Design review of a minibinder against a polymerase nucleotidyl transferase domain

The target is a polymerase nucleotidyl transferase domain-containing protein from Verrucomicrobiota.

Target sequence: MTDLIQQKRDAVSAACREFRVGRLEIFGSAARGDFDAQKSDLDFVASFLPPLHPGVADRFLGLAEALEQIFARPVDLLTESMLRNPVLREEVNRDRTPIYEHRGPETVA

Starting binder sequence: RRRRRRLILKLLIELIMEEILGVIKENPGFSEGEKELIKKQLKELQKFKDGVEDEDGSRRTQRKKLREFLKNFQELIKKYEKER

A model of the two together, with the target as the first chain:
């Protein structure tokens, strides 16, 4: 996990709570450790807490905007359902790394 | 690369189309005229999806277009639900 991700941890968690994200992961250069803080885009995968319908598209778009504002750079955001596509799945699964996970009431007690 | 970005955009448009189709399916009280207007929204999304390979806007601009589309769609649905 890069220092940039760690620095913004509270803001990321707040955005994930706002949009009811179940898990947020990084992939790509930020996950591999060859991230250039000056030049690199950030790549994320989100899974959203149910119910997904209606409104998951608004949550997706809102999260993407929030992440761009938090990190002051362009982002790629995918949702878990997009990983049914094998090109995306192969690329993401190389190095996907969790940075936020929602905890249910039993796990937080 | 640009190929990944275009694929993500196509899949996002498809996600939105699936959400709109679900609204029609879950609201049997909509008239045939109301359903036809909603289907026109799907046709506009299909046109956007078909043009993705020629799209040269930024990711932020593309998302803004889709957010505006969703907002207009949601306003249309609210109007129809009030008229029931």
């Amino acid at each position: 996990m890069t220092d940039l991700i760690q620095q913004k941890r509270d803001a990321v968690s707040a955005a994930c709570r706002e949009f009811r994200v179940g898990r947020l992961e990084i992939f790509g250069s930020a996950a591999r450790g060859d991230f250039d803080a000056q030049k690199s885009d950030l790549d994320f995968v989100a899974s959203f807490l149910p119910p997904l319908h209606p409104g998951v598209a608004d949550r997706f778009l809102g999260l993407a905007e929030a992440l761009e504002q938090i990190f002051a750079r362009p982002v790629d955001l995918l949702t878990e359902s997009m990983l049914r596509n094998p090109v995306l799945r192969e690329e993401v699964n190389r190095d996907r790394t969790p940075i936020y996970e929602h905890r249910g009431p039993e796990t937080v007690a | 690369r640009r190929r990944r970005r275009r694929l993500i955009l196509k899949l996002l448009i498809e996600l939105i189309m699936e959400e709109i189709l679900g609204v029609i399916k879950e609201n049997p009280g909509f008239s045939e005229g109301e359903k036809e207007l909603i289907k026109k929204q799907l046709k506009e999304l299909q046109k956007f999806k078909d043009g993705v390979e020629d799209e040269d806007g930024s990711r932020r601009t593309q998302r803004k277009k889709l957010r505006e589309f969703l907002k207009n769609f949601q306003e249309l649905i609210k109007k129809y639900e009030k008229e029931r």

All structures and binding outcomes here are computed predictions, not measurements.

Carrying p.Arg5Tyr, p.Arg59Trp and p.Leu66Glu, the binder is predicted to be far weaker than its parent, the starting design. Arg5 in the binder's first helix loses its salt bridge to target Asp41, and Arg59 in its third loses those to target Asp41 and Asp76. The new aromatic rings cannot pair with these acids, and binder Glu66 finds no steady partner. Lost charge pairing is a likely cost, although binder Arg1 picks up Asp41.

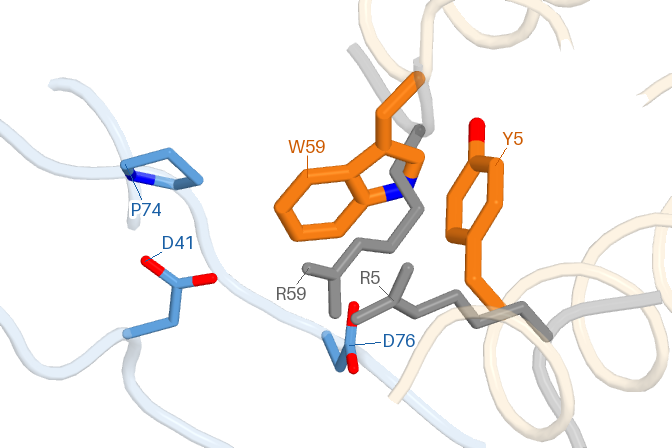
Swaps p.Arg59Trp and p.Arg5Tyr near target Asp41, Pro74 and Asp76, with the old binder overlaid on the new pose, old side chains gray, new ones orange and target residues blue. Here and below, any dashes link polar atoms that lie close in one sampled model; only those that persist from model to model count as bonds in the text.

Our model estimates that p.Leu12Met with p.Leu70Arg greatly diminishes binding. Binder Met12 rests on target Phe60 as the leucine did. In the third helix, Arg70 trades packing against target Ala57 and Asp58 for a salt bridge to Asp58, which may be poor compensation for nonpolar cover.

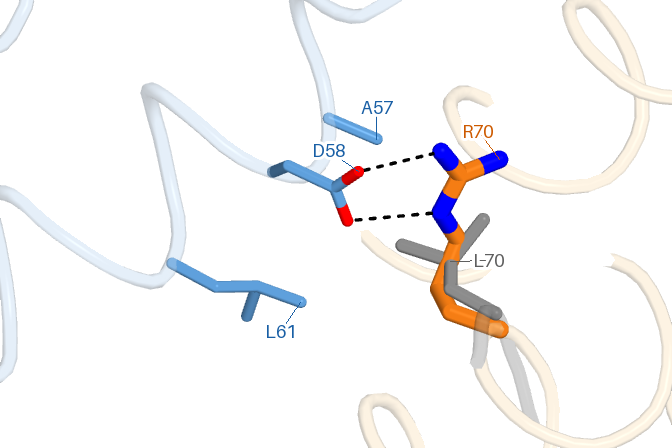
Swap p.Leu70Arg near target Ala57, Asp58 and Leu61.

For the mutant with p.Glu19Asp and p.Gln74His, the computed verdict is beneficial, and it becomes the parent. Binder Glu19 already hydrogen-bonds to the backbone of target Gly55 and Ala57, where a loop enters a helix. The shorter Asp19 adds bonds to the target's Val56 backbone and His53, despite lying near the like-charged Asp58. A carboxylate suits the exposed amides at the start of a helix, so better capping is a plausible explanation. Binder His74 may also contribute, keeping the hydrogen bond to target Asp58 and adding packing.

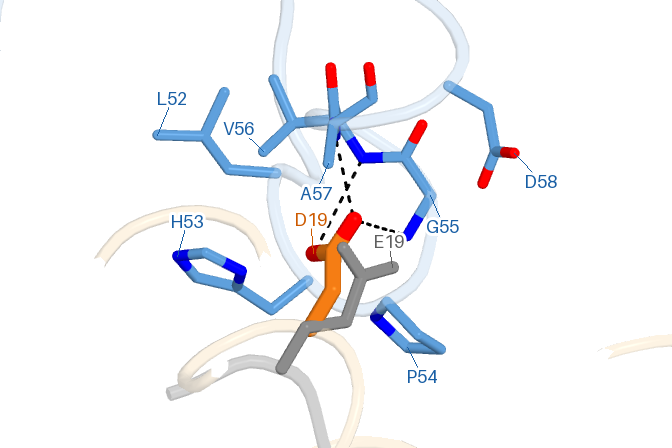
Swap p.Glu19Asp beside target residues Leu52 to Asp58.

Swapped into the parent, p.Gly22Val and p.Arg60Lys leave predicted binding about the same. Binder Val22 lies against target His53 and Pro54, which glycine hardly reached, while Lys60 gives up the arginine's salt bridge to target Glu68. The changes may cancel, or neither may matter much.

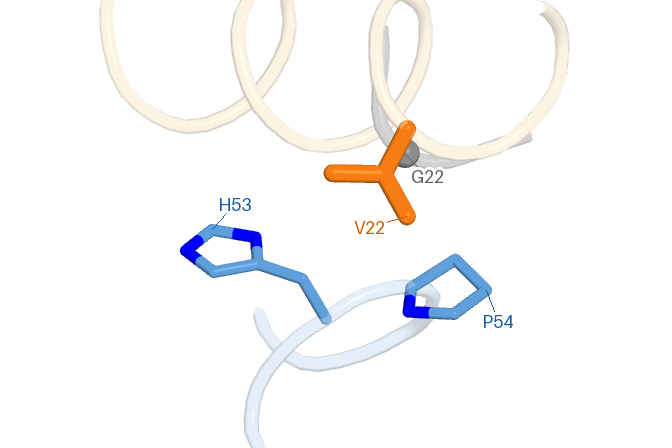
Swap p.Gly22Val near target His53 and Pro54.

Think of p.Leu12Trp with p.Glu18Leu as a large predicted downgrade. Binder Leu12 sat on target Phe60 and Leu61; tryptophan keeps Phe60, reaches Met82 and hydrogen-bonds to the Leu77 backbone. However, binder Leu15 and Ile16 come away from target Ala57, suggesting that the large ring unseats the first helix. Binder position 18 only grazes target His53 before and after.

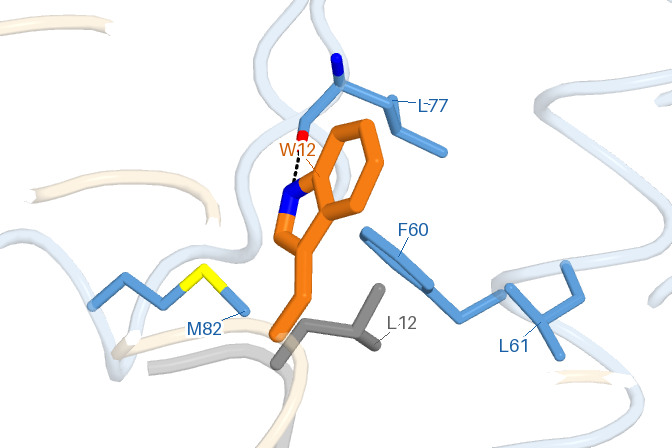
Swap p.Leu12Trp among target Phe60, Leu61, Leu77 and Met82.

The mutant with p.Arg4Tyr and p.Glu18Gln is expected to bind about as well as the parent. Binder Tyr4 forfeits salt bridges to target Asp43, Asp76 and Glu91 but lies along Val87, Leu88 and Glu91, while binder Gln18 gains a hydrogen bond to target His53. These gains may offset the lost charge.

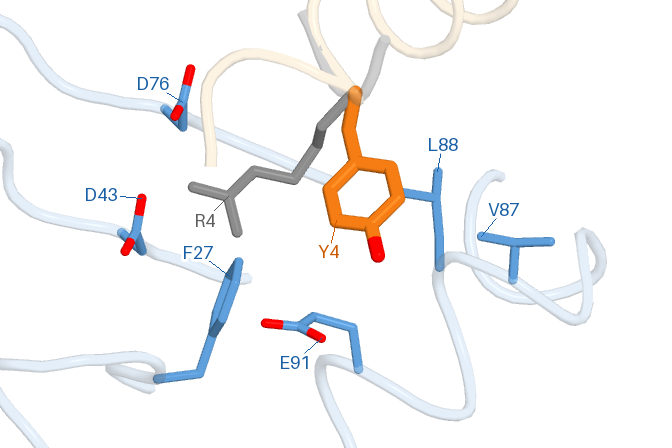
Swap p.Arg4Tyr near target Asp43, Asp76, Val87, Leu88 and Glu91.

Carrying p.Asp19Tyr and p.His74Tyr, the binder is predicted to be much weaker. Binder Tyr74 meets target Asp58 as histidine did, but Tyr19 retains only packing on target Pro54. The vanished hydrogen bonds at position 19 are the likelier cause.

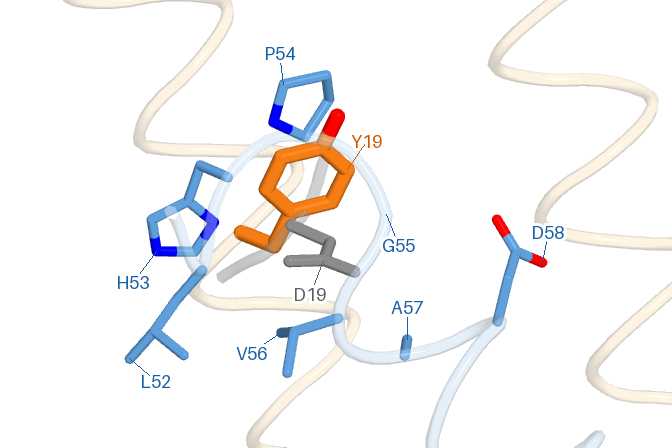
Swap p.Asp19Tyr beside target residues Leu52 to Asp58.

Our model estimates that p.Leu7Trp with p.Leu70Arg sharply reduces binding. Binder Trp7 keeps the leucine's contact with target Asn85 but loses Leu88. Arg70 again leaves target Ala57 and pairs with Asp58. Its presence in another poor mutant casts suspicion on it without isolating it.

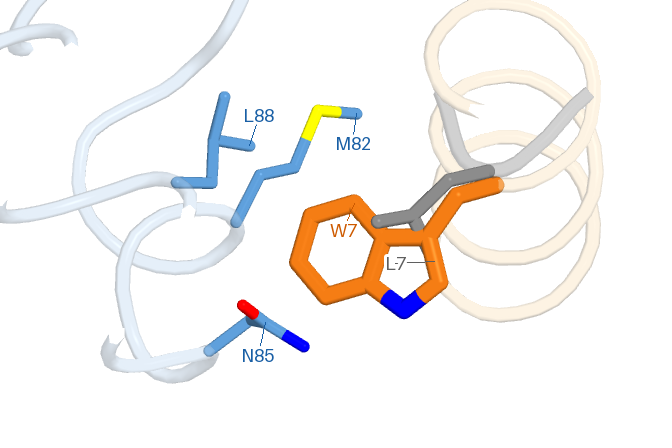
Swap p.Leu7Trp near target Met82, Asn85 and Leu88.

The computed verdict on p.Arg59Trp with p.Arg60Tyr is detrimental. Binder Trp59 only brushes target Val75 and Asp76, losing the bridges to Asp41 and Asp76, and Tyr60 replaces a bridge to target Glu68 with packing. This acidic surface appears to prefer positive partners.

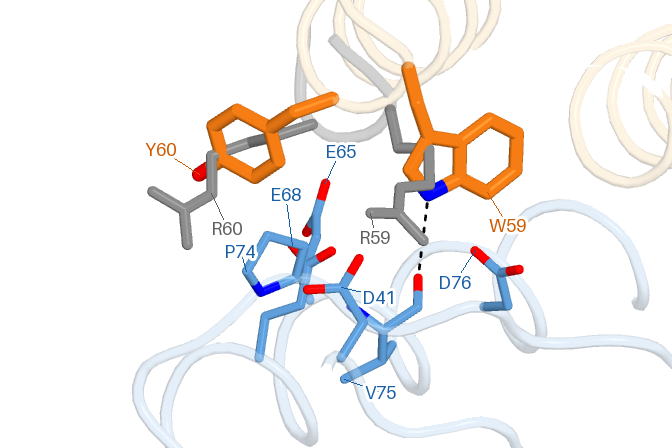
Swaps p.Arg59Trp and p.Arg60Tyr near target Asp41, Glu68, Val75 and Asp76.

Introduced into the parent, p.Arg63Asn and p.Leu66Phe severely impair modelled binding. Binder Arg63 lies across target Leu61 and Ala64, pairs with Glu68 and hydrogen-bonds to the Val75 backbone. The short, neutral asparagine keeps only Leu61. Binder Phe66 remains as marginal a contact as leucine was, so the arginine's reach and charge are probably what is missed.

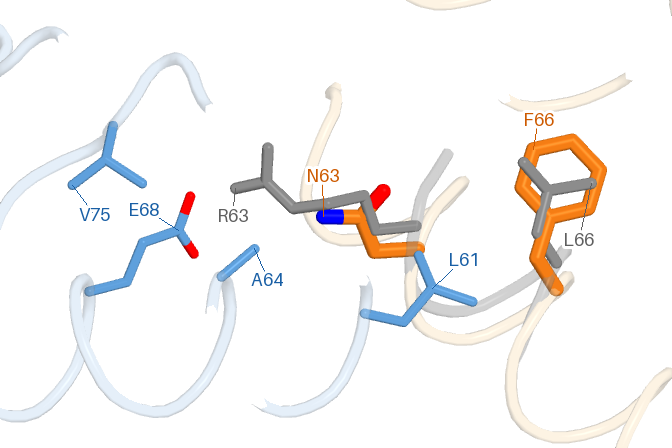
Swaps p.Arg63Asn and p.Leu66Phe near target Leu61, Ala64, Glu68 and Val75.

Think of p.Leu11Val, p.Asp19Met and p.Arg59Tyr together as a predicted downgrade. Binder Val11 still touches target Met82, but Met19 cannot reproduce the aspartate's hydrogen bonds, and Tyr59 loses the bridges to target Asp41 and Asp76. Either polar loss could account for the decline.

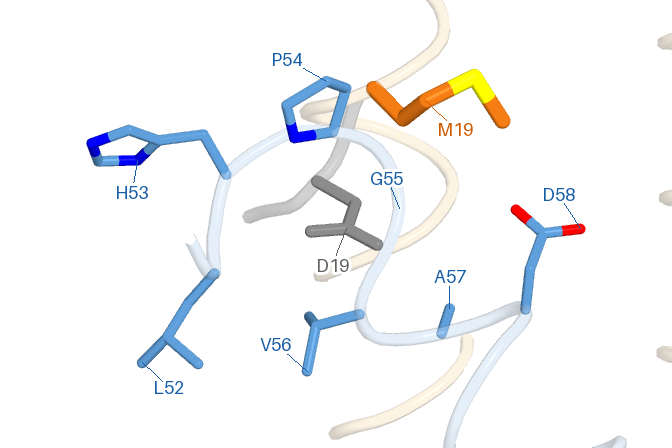
Swap p.Asp19Met beside target residues Leu52 to Asp58.

The mutant with p.Arg1Ser, p.Glu26Gln and p.Lys39Tyr is predicted to bind better and becomes the parent. Binder positions 1 and 39, in the terminal loop and second helix, have no steady target contact before or after, and Gln26 rests on target Pro54 as glutamate did. The contacts do not explain the gain.

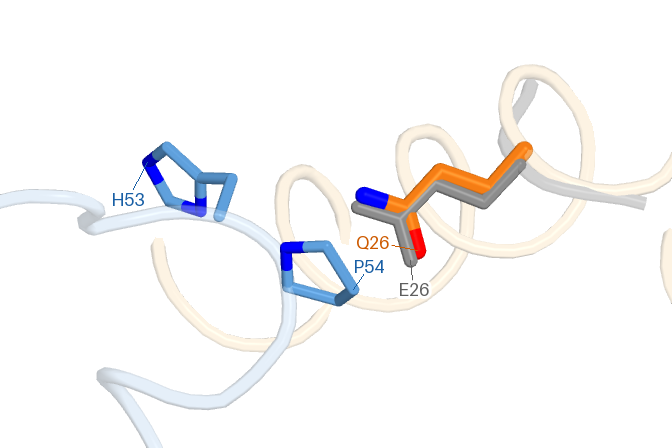
Swap p.Glu26Gln near target His53 and Pro54.

Carrying p.Asp19Trp and p.Gln26Trp, the binder is expected to be far weaker. Both tryptophans merely skim target His53. The hydrogen bonds from binder position 19 disappear, as does packing on target Pro54 from both positions, and binder Leu15 leaves target Val56 and Phe60. The rings seem too bulky to nestle against this loop.

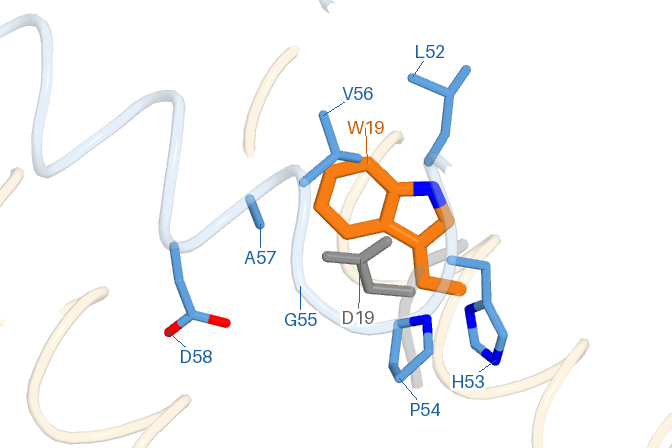
Swaps at this site include p.Asp19Trp, shown beside target residues Leu52 to Asp58.

Our model estimates that p.Arg5Asn, p.Leu11Phe and p.Arg67His greatly diminish binding. Binder Phe11 extends from target Met82 to Asn85 and Leu88, His67 stays on target Leu61, and Asn5 loses only a faint touch on target Asp76. These contacts leave the drop largely unexplained, though elsewhere binder Ile8 leaves target Asp76 and Arg60 loses its bridge to target Glu65.

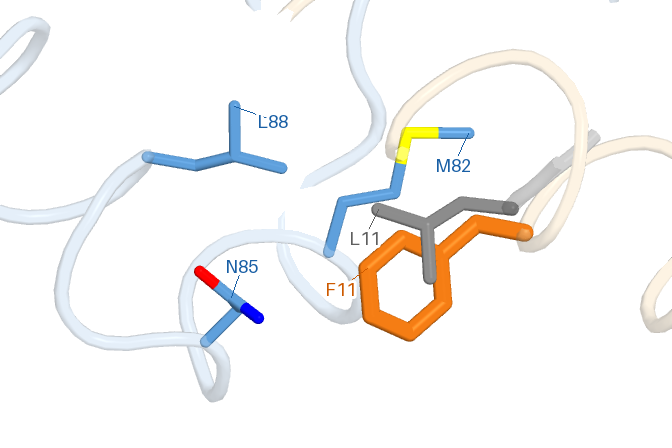
Swap p.Leu11Phe near target Met82, Asn85 and Leu88.

For p.Leu15Val, p.Asp19Glu and p.Arg59Ser, the computed verdict is detrimental. The shorter binder Val15 withdraws from target Val56 and Phe60. Glu19 keeps most of the hydrogen bonding but misses the target's Ala57 backbone, and Ser59 offers target Asp76 a hydrogen bond in place of the arginine's salt bridges. Each could contribute.

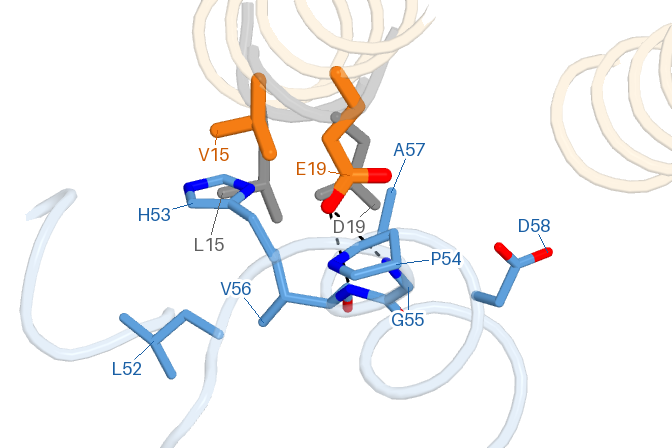
Swaps p.Asp19Glu and p.Leu15Val beside target residues Leu52 to Asp58.

Swapped into the parent, p.Arg4Lys, p.Arg67Pro and p.Leu70Ala badly impair predicted binding. Binder Lys4 keeps the bridge to target Glu91 but not those to Asp43 and Asp76, and Ala70 is too small to cover target Ala57. Binder Pro67 still touches target Leu61, but proline lacks a backbone amide hydrogen and may distort the third helix.

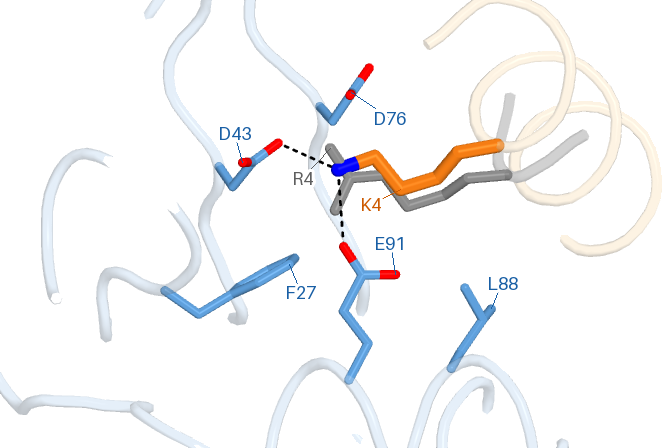
Swap p.Arg4Lys near target Asp43, Asp76, Leu88 and Glu91.

Think of p.Ile8Met with p.Asp19Ser as a predicted downgrade. Binder Met8 preserves packing on target Asp76 and Leu78, whereas Ser19 exchanges the aspartate's network for a hydrogen bond to the target's Pro54 backbone. This suggests that position 19 needs the carboxylate as well as small size.

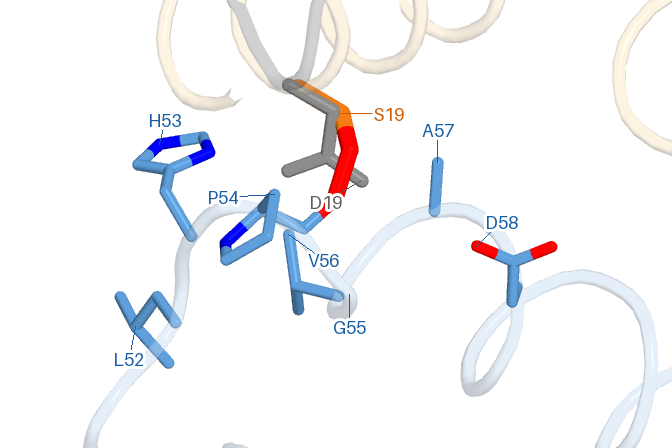
Swap p.Asp19Ser beside target residues Leu52 to Asp58.

The mutant with p.Leu11Glu and p.Arg60Lys is expected to bind about as well as the parent. Binder Glu11 maintains contact with target Met82 and adds a salt bridge to Arg84, while Lys60 drops the bridge to target Glu65. Lysine at 60 again accompanies a neutral result, so that bridge may be dispensable.

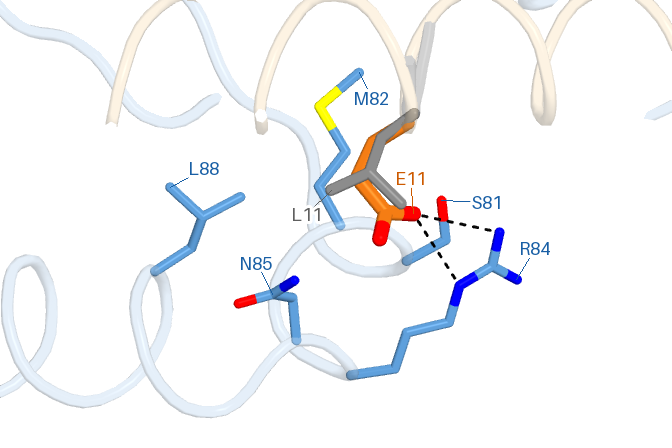
Swap p.Leu11Glu near target Met82, Arg84, Asn85 and Leu88.

Carrying p.Ile16Tyr and p.Val23Trp, the binder is predicted to be much weaker. Binder Tyr16 keeps target Ala57 and adds Leu61, and Trp23 stays on target Pro54. Yet binder Leu12 loses target Leu61 and Leu15 loses Phe60, suggesting that the added bulk displaces existing packing.

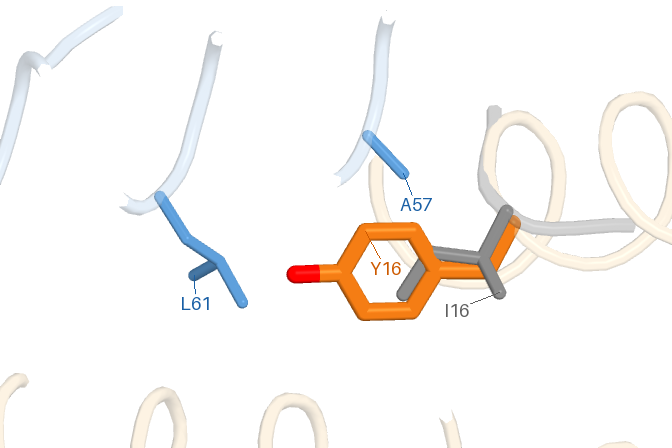
Swap p.Ile16Tyr near target Ala57 and Leu61.

The best design overall carries p.Arg1Ser, p.Glu19Asp, p.Glu26Gln, p.Lys39Tyr and p.Gln74His. It is predicted to bind far better than the starting design, with a confidently modelled interface.

Final binder sequence: SRRRRRLILKLLIELIMEDILGVIKQNPGFSEGEKELIYKQLKELQKFKDGVEDEDGSRRTQRKKLREFLKNFHELIKKYEKER

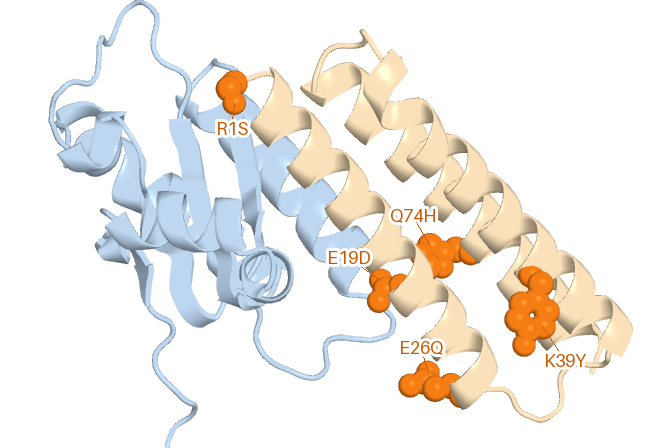
The final complex, with the target pale blue, the binder pale orange and side chains that differ from the start as orange spheres.

The predictions favor a binder that meets this target with its first and third helices, though every mutant combines swaps and single-position preferences are inferred. The clearest is aspartate at binder position 19, hydrogen-bonding to target His53 and the Gly55 to Ala57 backbone. Beside it, modest aliphatic side chains at binder positions 12, 15, 16, 23 and 70 cover target Pro54, Val56, Ala57, Phe60 and Leu61. Binder Leu7 and Ile8 cover target Leu88 and Leu78, and His74 meets target Asp58.

The predictions also favor arginine at binder position 59 for target Asp41 and Asp76, and at 63 for target Glu68 and the Val75 backbone. Binder positions 4, 11 and 60 look more flexible, with tyrosine, glutamate and lysine respectively appearing in neutral mutants. They disfavor large aromatics at binder positions 7, 12, 16, 19 and 23, arginine or alanine at 70, and proline within the third helix. A new contact seldom appears to repay the disturbance of those already in place.